A phenylalanine on one of the target's helices stood at the centre of this site, with further aromatic side chains and a proline-bearing loop to one side and an acidic loop to the other. The target was a dinitrogenase iron-molybdenum cofactor biosynthesis domain-containing protein from a Cyclobacteriaceae bacterium, and the binder was a 65-residue minibinder. All structures and binding outcomes described here were computed, and none was measured.

Target sequence: MKIAITSQNQRTVSGHAGRATRFVVFEVENGNVQSKSLIEVDKENTLHEFFHNPRVPGKMHPALEVDVMVTGSMGPGFVHHMAEFGIEPVMTDETDLDMVVQKYVDGTLNRLQPSAHHHHDHHH

Starting binder sequence: PSPLAQYTEEEASAITERVLARVRELGKGMPKEEVKQIERRVYFAGFLLGHAIREAHEEAARAQQ

The starting binder engaged the target through its second helix. Binder Lys36 and Arg40 formed salt bridges with target Asp67, and binder Tyr43 lay across target Glu84, Phe85 and Gly86. Binder Phe44 and Phe47 shared the target's Phe50 and central Phe85, while binder Leu48 and His51 rested against target Pro54. Substitutions always refer to the binder, and each candidate was built on the running best and compared with it.

The first candidate carried Y43R, which seemed to enhance predicted affinity greatly. The arginine preserved the tyrosine's contacts with target Glu84, Phe85 and Gly86 and added hydrogen bonds to the backbone of target Ala83 and Glu84. These residues lay at the end of a helix, where exposed carbonyl oxygens can accept hydrogen bonds from a guanidinium group. Arginine probably suited the position because it offered both a long nonpolar stem and a positively charged tip. This candidate became the running best.

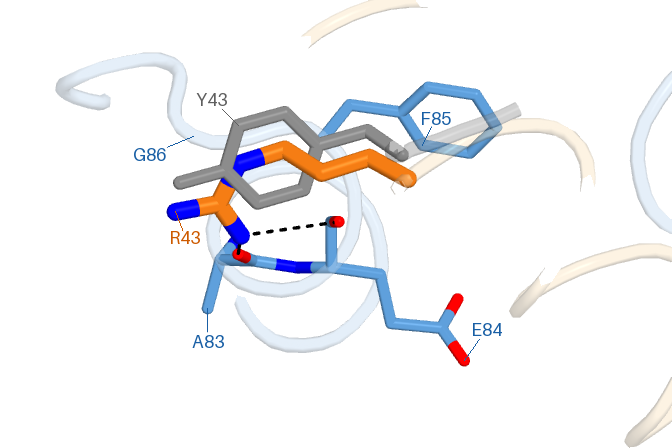
Y43R beside target Ala83, Glu84, Phe85 and Gly86, with the old side chain in gray, the new one in orange and target residues in blue. The close-ups each come from a single predicted structure, whose polar contacts are dashed; the text counts only contacts that most of the models share.

With F47I, binding was expected to decrease sharply relative to the running best. The phenylalanine had sat among target Phe50, Phe51, Pro54 and Phe85, whereas the isoleucine variant could not be placed reliably on the target. Isoleucine is hydrophobic but shorter and branched near the backbone, suggesting that this aromatic cluster needed the reach and flat face of a ring. Phe47 was retained.

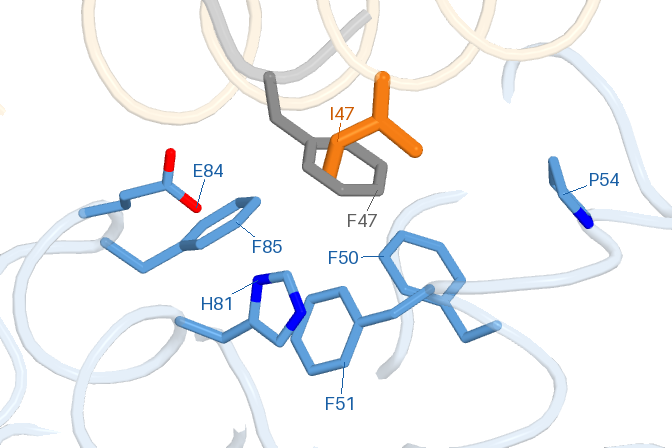
F47I with target Phe50, Phe51, Pro54 and Phe85.

A candidate combining R43Y, F44K and H51S was set against the running best, and its predicted binding was far inferior. No dependable complex emerged. Reverting position 43 removed the donor of the new backbone hydrogen bonds, lysine put a charge where a ring had met target Phe50, Met60 and Phe85, and serine offered less surface to target Pro54. The individual costs could not be separated, and the candidate was dropped.

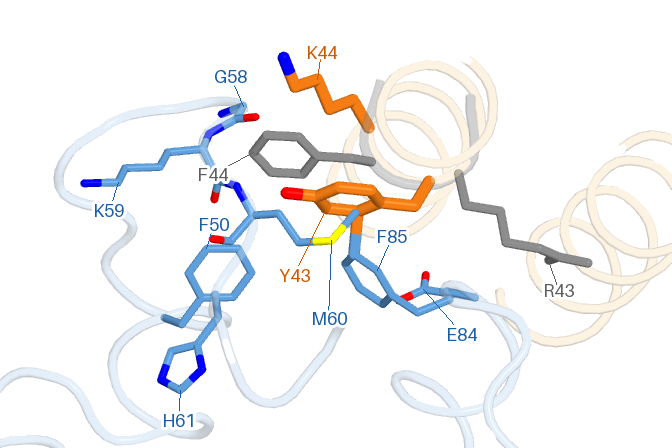
R43Y and F44K near target Phe50, Met60, Glu84 and Phe85.

Introducing R43M, F44I and H51W together greatly weakened modelled binding, and the binder's position on the target became uncertain. Methionine could mimic the stem of Arg43 but not its hydrogen bonding. Isoleucine changed the shape presented to target Phe50 and Met60, and tryptophan added bulk where histidine had met target Pro54. Any of these could have contributed, and none was kept.

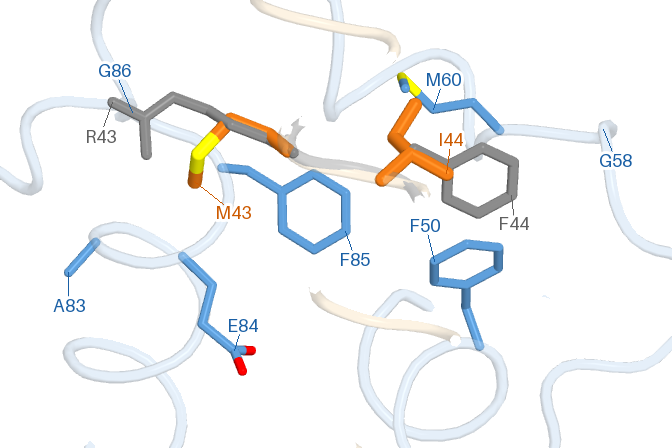
F44I and R43M, overlaid on the earlier design's pose, with target Phe50, Met60, Glu84 and Phe85.

Carrying R40H, the binder was predicted to bind the target much less readily. Arg40 had lain against target Glu65 and formed a salt bridge with target Asp67, but the histidine variant gave no trustworthy binding geometry. Histidine is shorter and mostly uncharged at neutral pH, so it probably could not sustain the pairing with the acidic loop. Arg40 stayed.

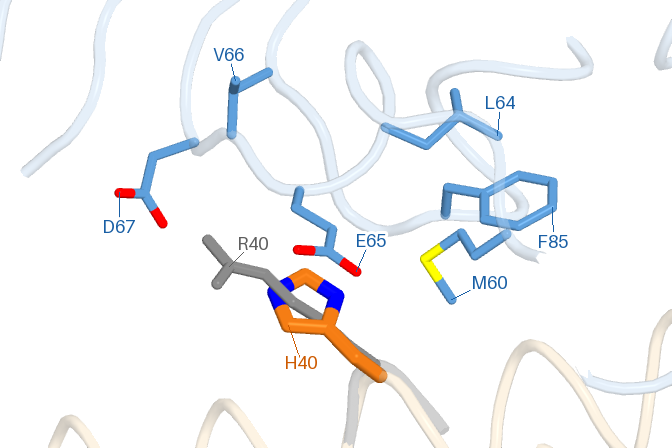
R40H, overlaid on the earlier design's pose, with target Glu65, Val66 and Asp67.

Where K36Y, R43T and F44Q were made together, computed affinity fell steeply, and the complex could not be modelled with assurance. Tyrosine lacked the charge with which Lys36 had paired with target Asp67. Threonine had little of the reach of Arg43, and glutamine brought a polar amide to a largely nonpolar patch. With all of these altered at once, no single cause could be assigned, and the running best was unchanged.

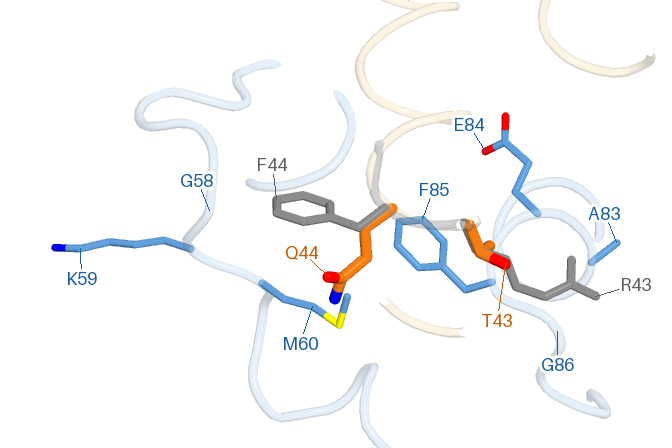
R43T and F44Q, overlaid on the earlier design's pose, with target Met60, Ala83, Glu84 and Phe85.

F47Y seemed to leave predicted affinity essentially intact. The tyrosine still met target Phe50, Phe51 and Phe85, but touched Pro57 in place of Pro54. Nearby, binder Phe44 exchanged target Phe50 and Gly58 for Pro57, while binder His51 gained a hydrogen bond to the backbone of target Asn53 and a contact with Val56. The site apparently accommodated the hydroxyl with some rearrangement, consistent with the ring being the important feature. The substitution was not adopted.

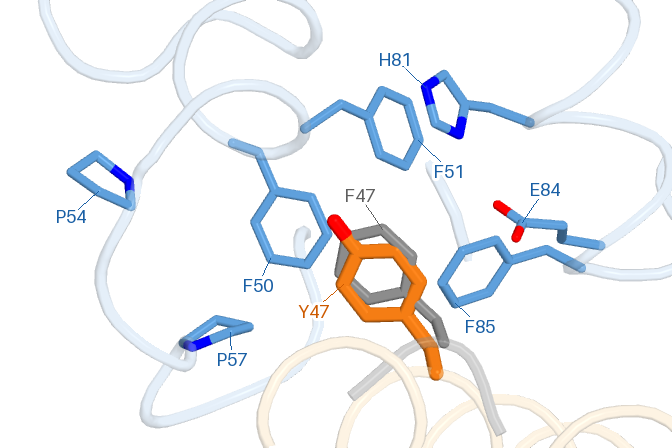
F47Y with target Phe50, Phe51, Pro54, Pro57 and Phe85.

Once F44L was introduced, binding was expected to increase relative to the running best. Leucine met the same target residues as phenylalanine, namely Phe50, Gly58, Lys59, Met60 and Phe85, and binder Leu48 recovered the contact with target Pro54 seen in the starting design. The contacts alone did little to explain the gain, although a smaller hydrophobic side chain may have let the helix settle more comfortably. Leu44 was carried forward alongside Arg43.

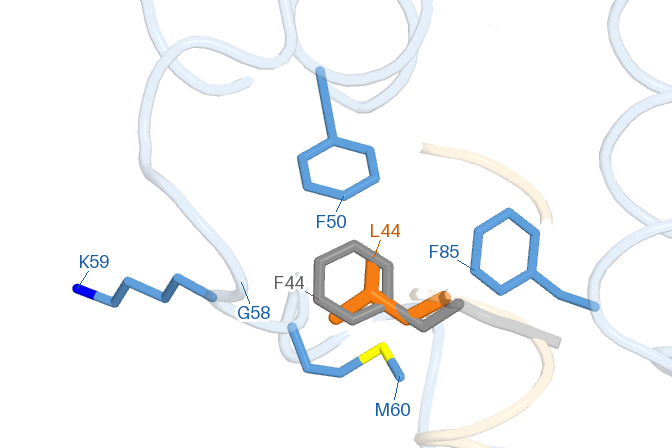
F44L with target Phe50, Gly58, Lys59, Met60 and Phe85.

The G50R variant was compared with the running best, and its predicted binding was about the same. Binder Gly50 had made no consistent contact, whereas the arginine formed a hydrogen bond with target His80 and a salt bridge with target Glu84. Polar pairs at the rim of an interface compete with water and restrict a flexible side chain, which may explain why they brought no clear benefit. The running best kept its glycine.

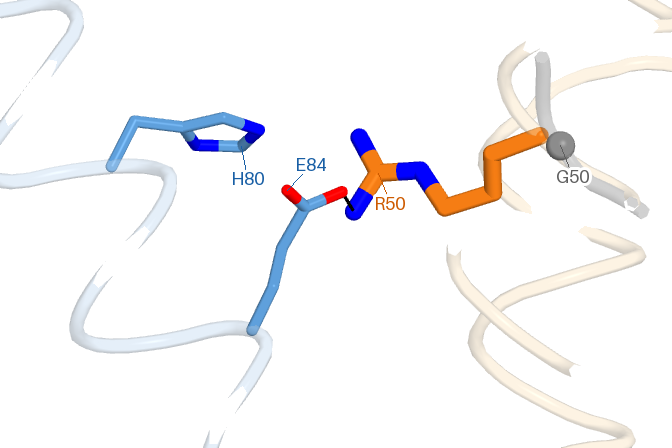
G50R with target His80 and Glu84.

Together, R40L, L44F and F47E strongly weakened modelled binding and left the binder without a well-defined placement. Leucine could not replace the salt bridge from Arg40 to target Asp67, the reversion at position 44 undid the earlier gain, and glutamate introduced a negative charge where a ring had met the target's phenylalanines. Each was plausibly unfavourable, though their shares were unknown. The candidate was discarded.

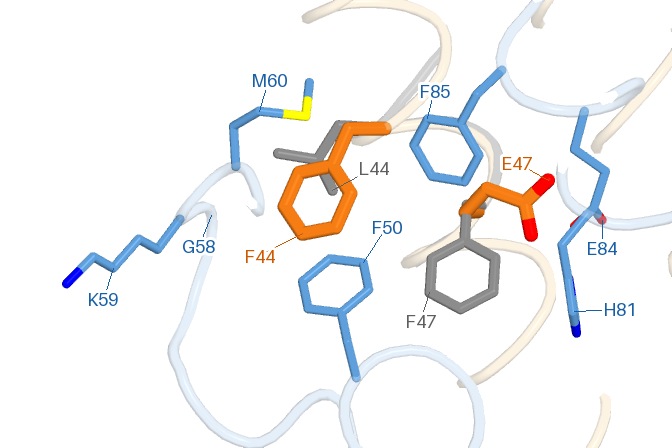
L44F and F47E, overlaid on the earlier design's pose, with target Phe50, Met60, His81 and Phe85.

With L48F, the binder was predicted to bind the target much as before. The phenylalanine maintained the leucine's contact with target Pro54 and extended to Pro57. This loop evidently had room for a larger hydrophobic group, but the added surface may have been too peripheral to matter. Leu48 was retained.

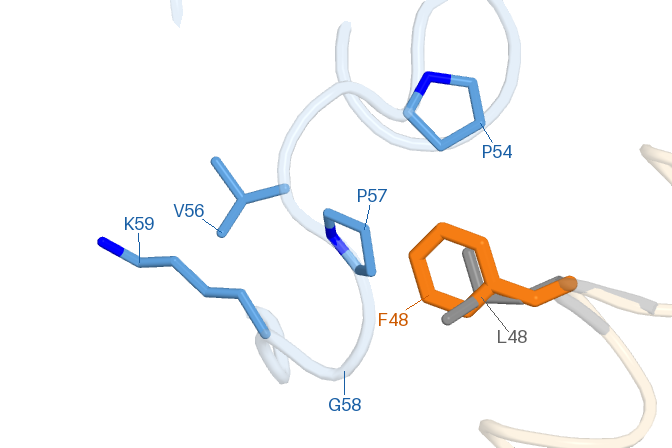
L48F beside the target loop containing Pro54 and Pro57.

When R43H, L44D and F47W were combined, computed affinity dropped markedly, and no reliable arrangement of the partners was obtained. Histidine might not have reached the backbone of target Glu84 as arginine had. Aspartate placed a charge where leucine had met target Phe50, Met60 and Phe85, and tryptophan enlarged the ring at position 47. Given its companions, tryptophan could not be judged separately. None of the substitutions was kept.

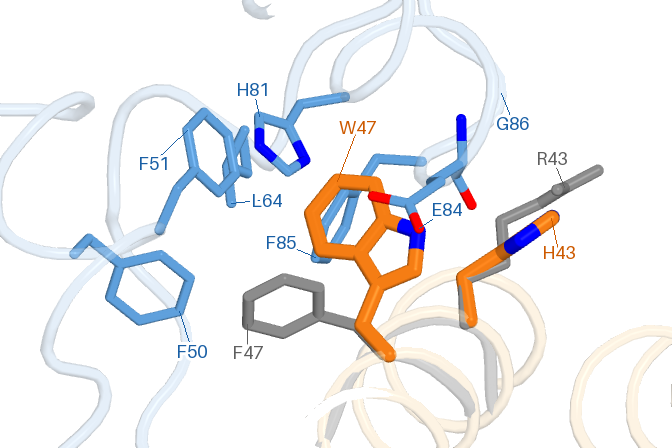
F47W and R43H, overlaid on the earlier design's pose, with target Phe50, Phe51, Glu84 and Phe85.

The combination of R41Y, R43K and F47L seemed to diminish predicted affinity greatly. Binder Arg41 had formed a salt bridge with target Glu65, whereas the tyrosine touched Met60. Lys43 lay against target Glu84 and Phe85 without the backbone hydrogen bond, and Leu47 retained only target Phe51. Binder Leu44 also lost target Phe85, and binder Arg40 lost its salt bridge with Asp67. New contacts from binder Gln37 to target Glu65, and from Arg40 to target Met60 and the Leu64 backbone, apparently did not compensate for the looser hold on the aromatic cluster. The candidate was set aside.

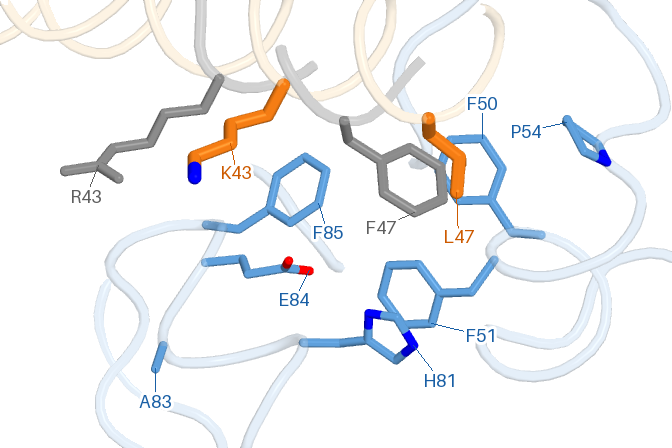
F47L and R43K with target Phe50, Phe51, Glu84 and Phe85.

With T16E, R41E and G50R in place, binding was expected to increase relative to the running best. Glu16, on the binder's first helix, only grazed target Glu84. Glu41 gave up the salt bridge with target Glu65 and brushed Met60, while binder Gln37 gained a hydrogen bond to Glu65. Binder Arg50 lay against target Glu84 and formed a salt bridge with it, and binder Leu44 lost its contact with target Gly58. Because G50R alone had been neutral, the gain presumably involved one or both glutamates, perhaps by balancing the arginine-rich binder's charge, but the contacts did not settle this. All three substitutions were carried forward.

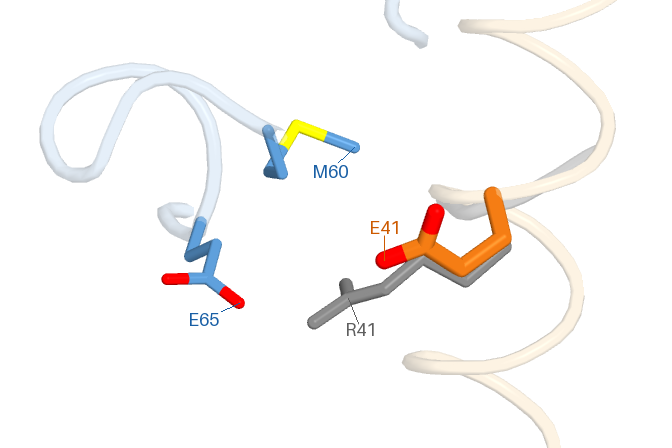
R41E with target Met60 and Glu65.

A candidate bearing E16Q, F47L and R50P was set against the new running best, and its predicted binding was far poorer. It yielded no credible bound structure. Glutamine removed the charge from a marginal contact, and leucine removed the ring that had met target Phe51, Pro54 and Phe85. Proline eliminated the group that paired with target Glu84 and could also have distorted the binder's helix. The result agreed with a need for an aromatic residue at position 47 without isolating it, and the candidate was rejected.

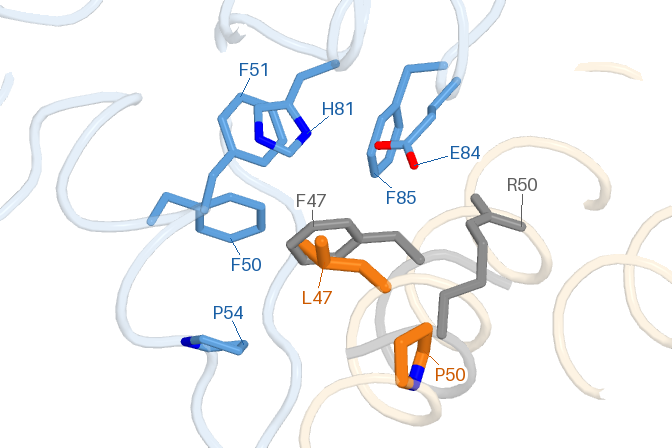
F47L and R50P with target Phe51, Pro54, Glu84 and Phe85.

E41R, R43Y and L44F, which restored the starting residues at those positions, greatly weakened modelled binding. Arg41 regained its salt bridge with target Glu65, Tyr43 added a contact with target Glu84, and Phe44 extended to target Gly58 and Lys59. Binder Phe47 also picked up target Phe50, whereas binder Gln37 lost its hydrogen bond to target Glu65 and binder Leu48 lost target Pro54. Broader contact thus did not mean better predicted binding. The outcome was consistent with the separate gains from Y43R and F44L, and the reversions were not adopted.

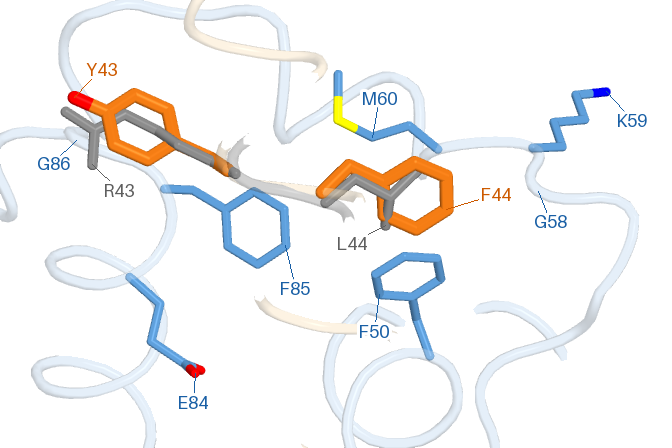
L44F and R43Y with target Phe50, Met60, Glu84 and Phe85.

The best design overall carried T16E, R41E, Y43R, F44L and G50R. It was predicted to bind far better than the starting binder, and its interface was modelled with confidence.

Final binder sequence: PSPLAQYTEEEASAIEERVLARVRELGKGMPKEEVKQIEREVRLAGFLLRHAIREAHEEAARAQQ

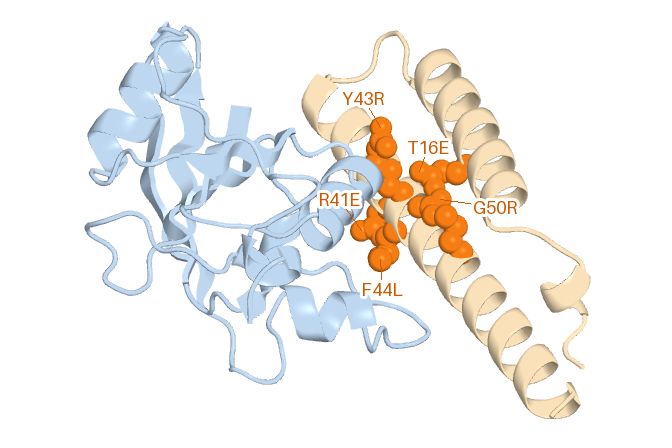
The final complex, with the target in pale blue, the binder in pale orange and side chains that differ from the start as orange spheres.

Overall, the predictions favoured a helix with a hydrophobic centre over target Phe85 and positive side chains around it. Binder position 47 called for an aromatic ring, with phenylalanine and tyrosine performing alike, and position 44 did better with leucine than with phenylalanine against target Phe50, Met60 and Phe85. Arginine was preferred at position 43, although in the final model it lay against target Phe85 and Gly86 without its earlier backbone hydrogen bonds. At the acidic loop, the favoured design paired binder Arg40 and Lys36 with target Asp67 and binder Gln37 with Glu65, with only Arg40 tested alone. Binder Leu48 and His51 covered target Pro54, and enlarging position 48 added nothing evident. Binder Glu16, Glu41 and Arg50 were supported only as a group. The predictions argued against losing the ring at position 47 or replacing Arg40 with a shorter, neutral residue and, on the weaker evidence of combined substitutions, against polar or charged groups at position 44 and proline within the binding helix.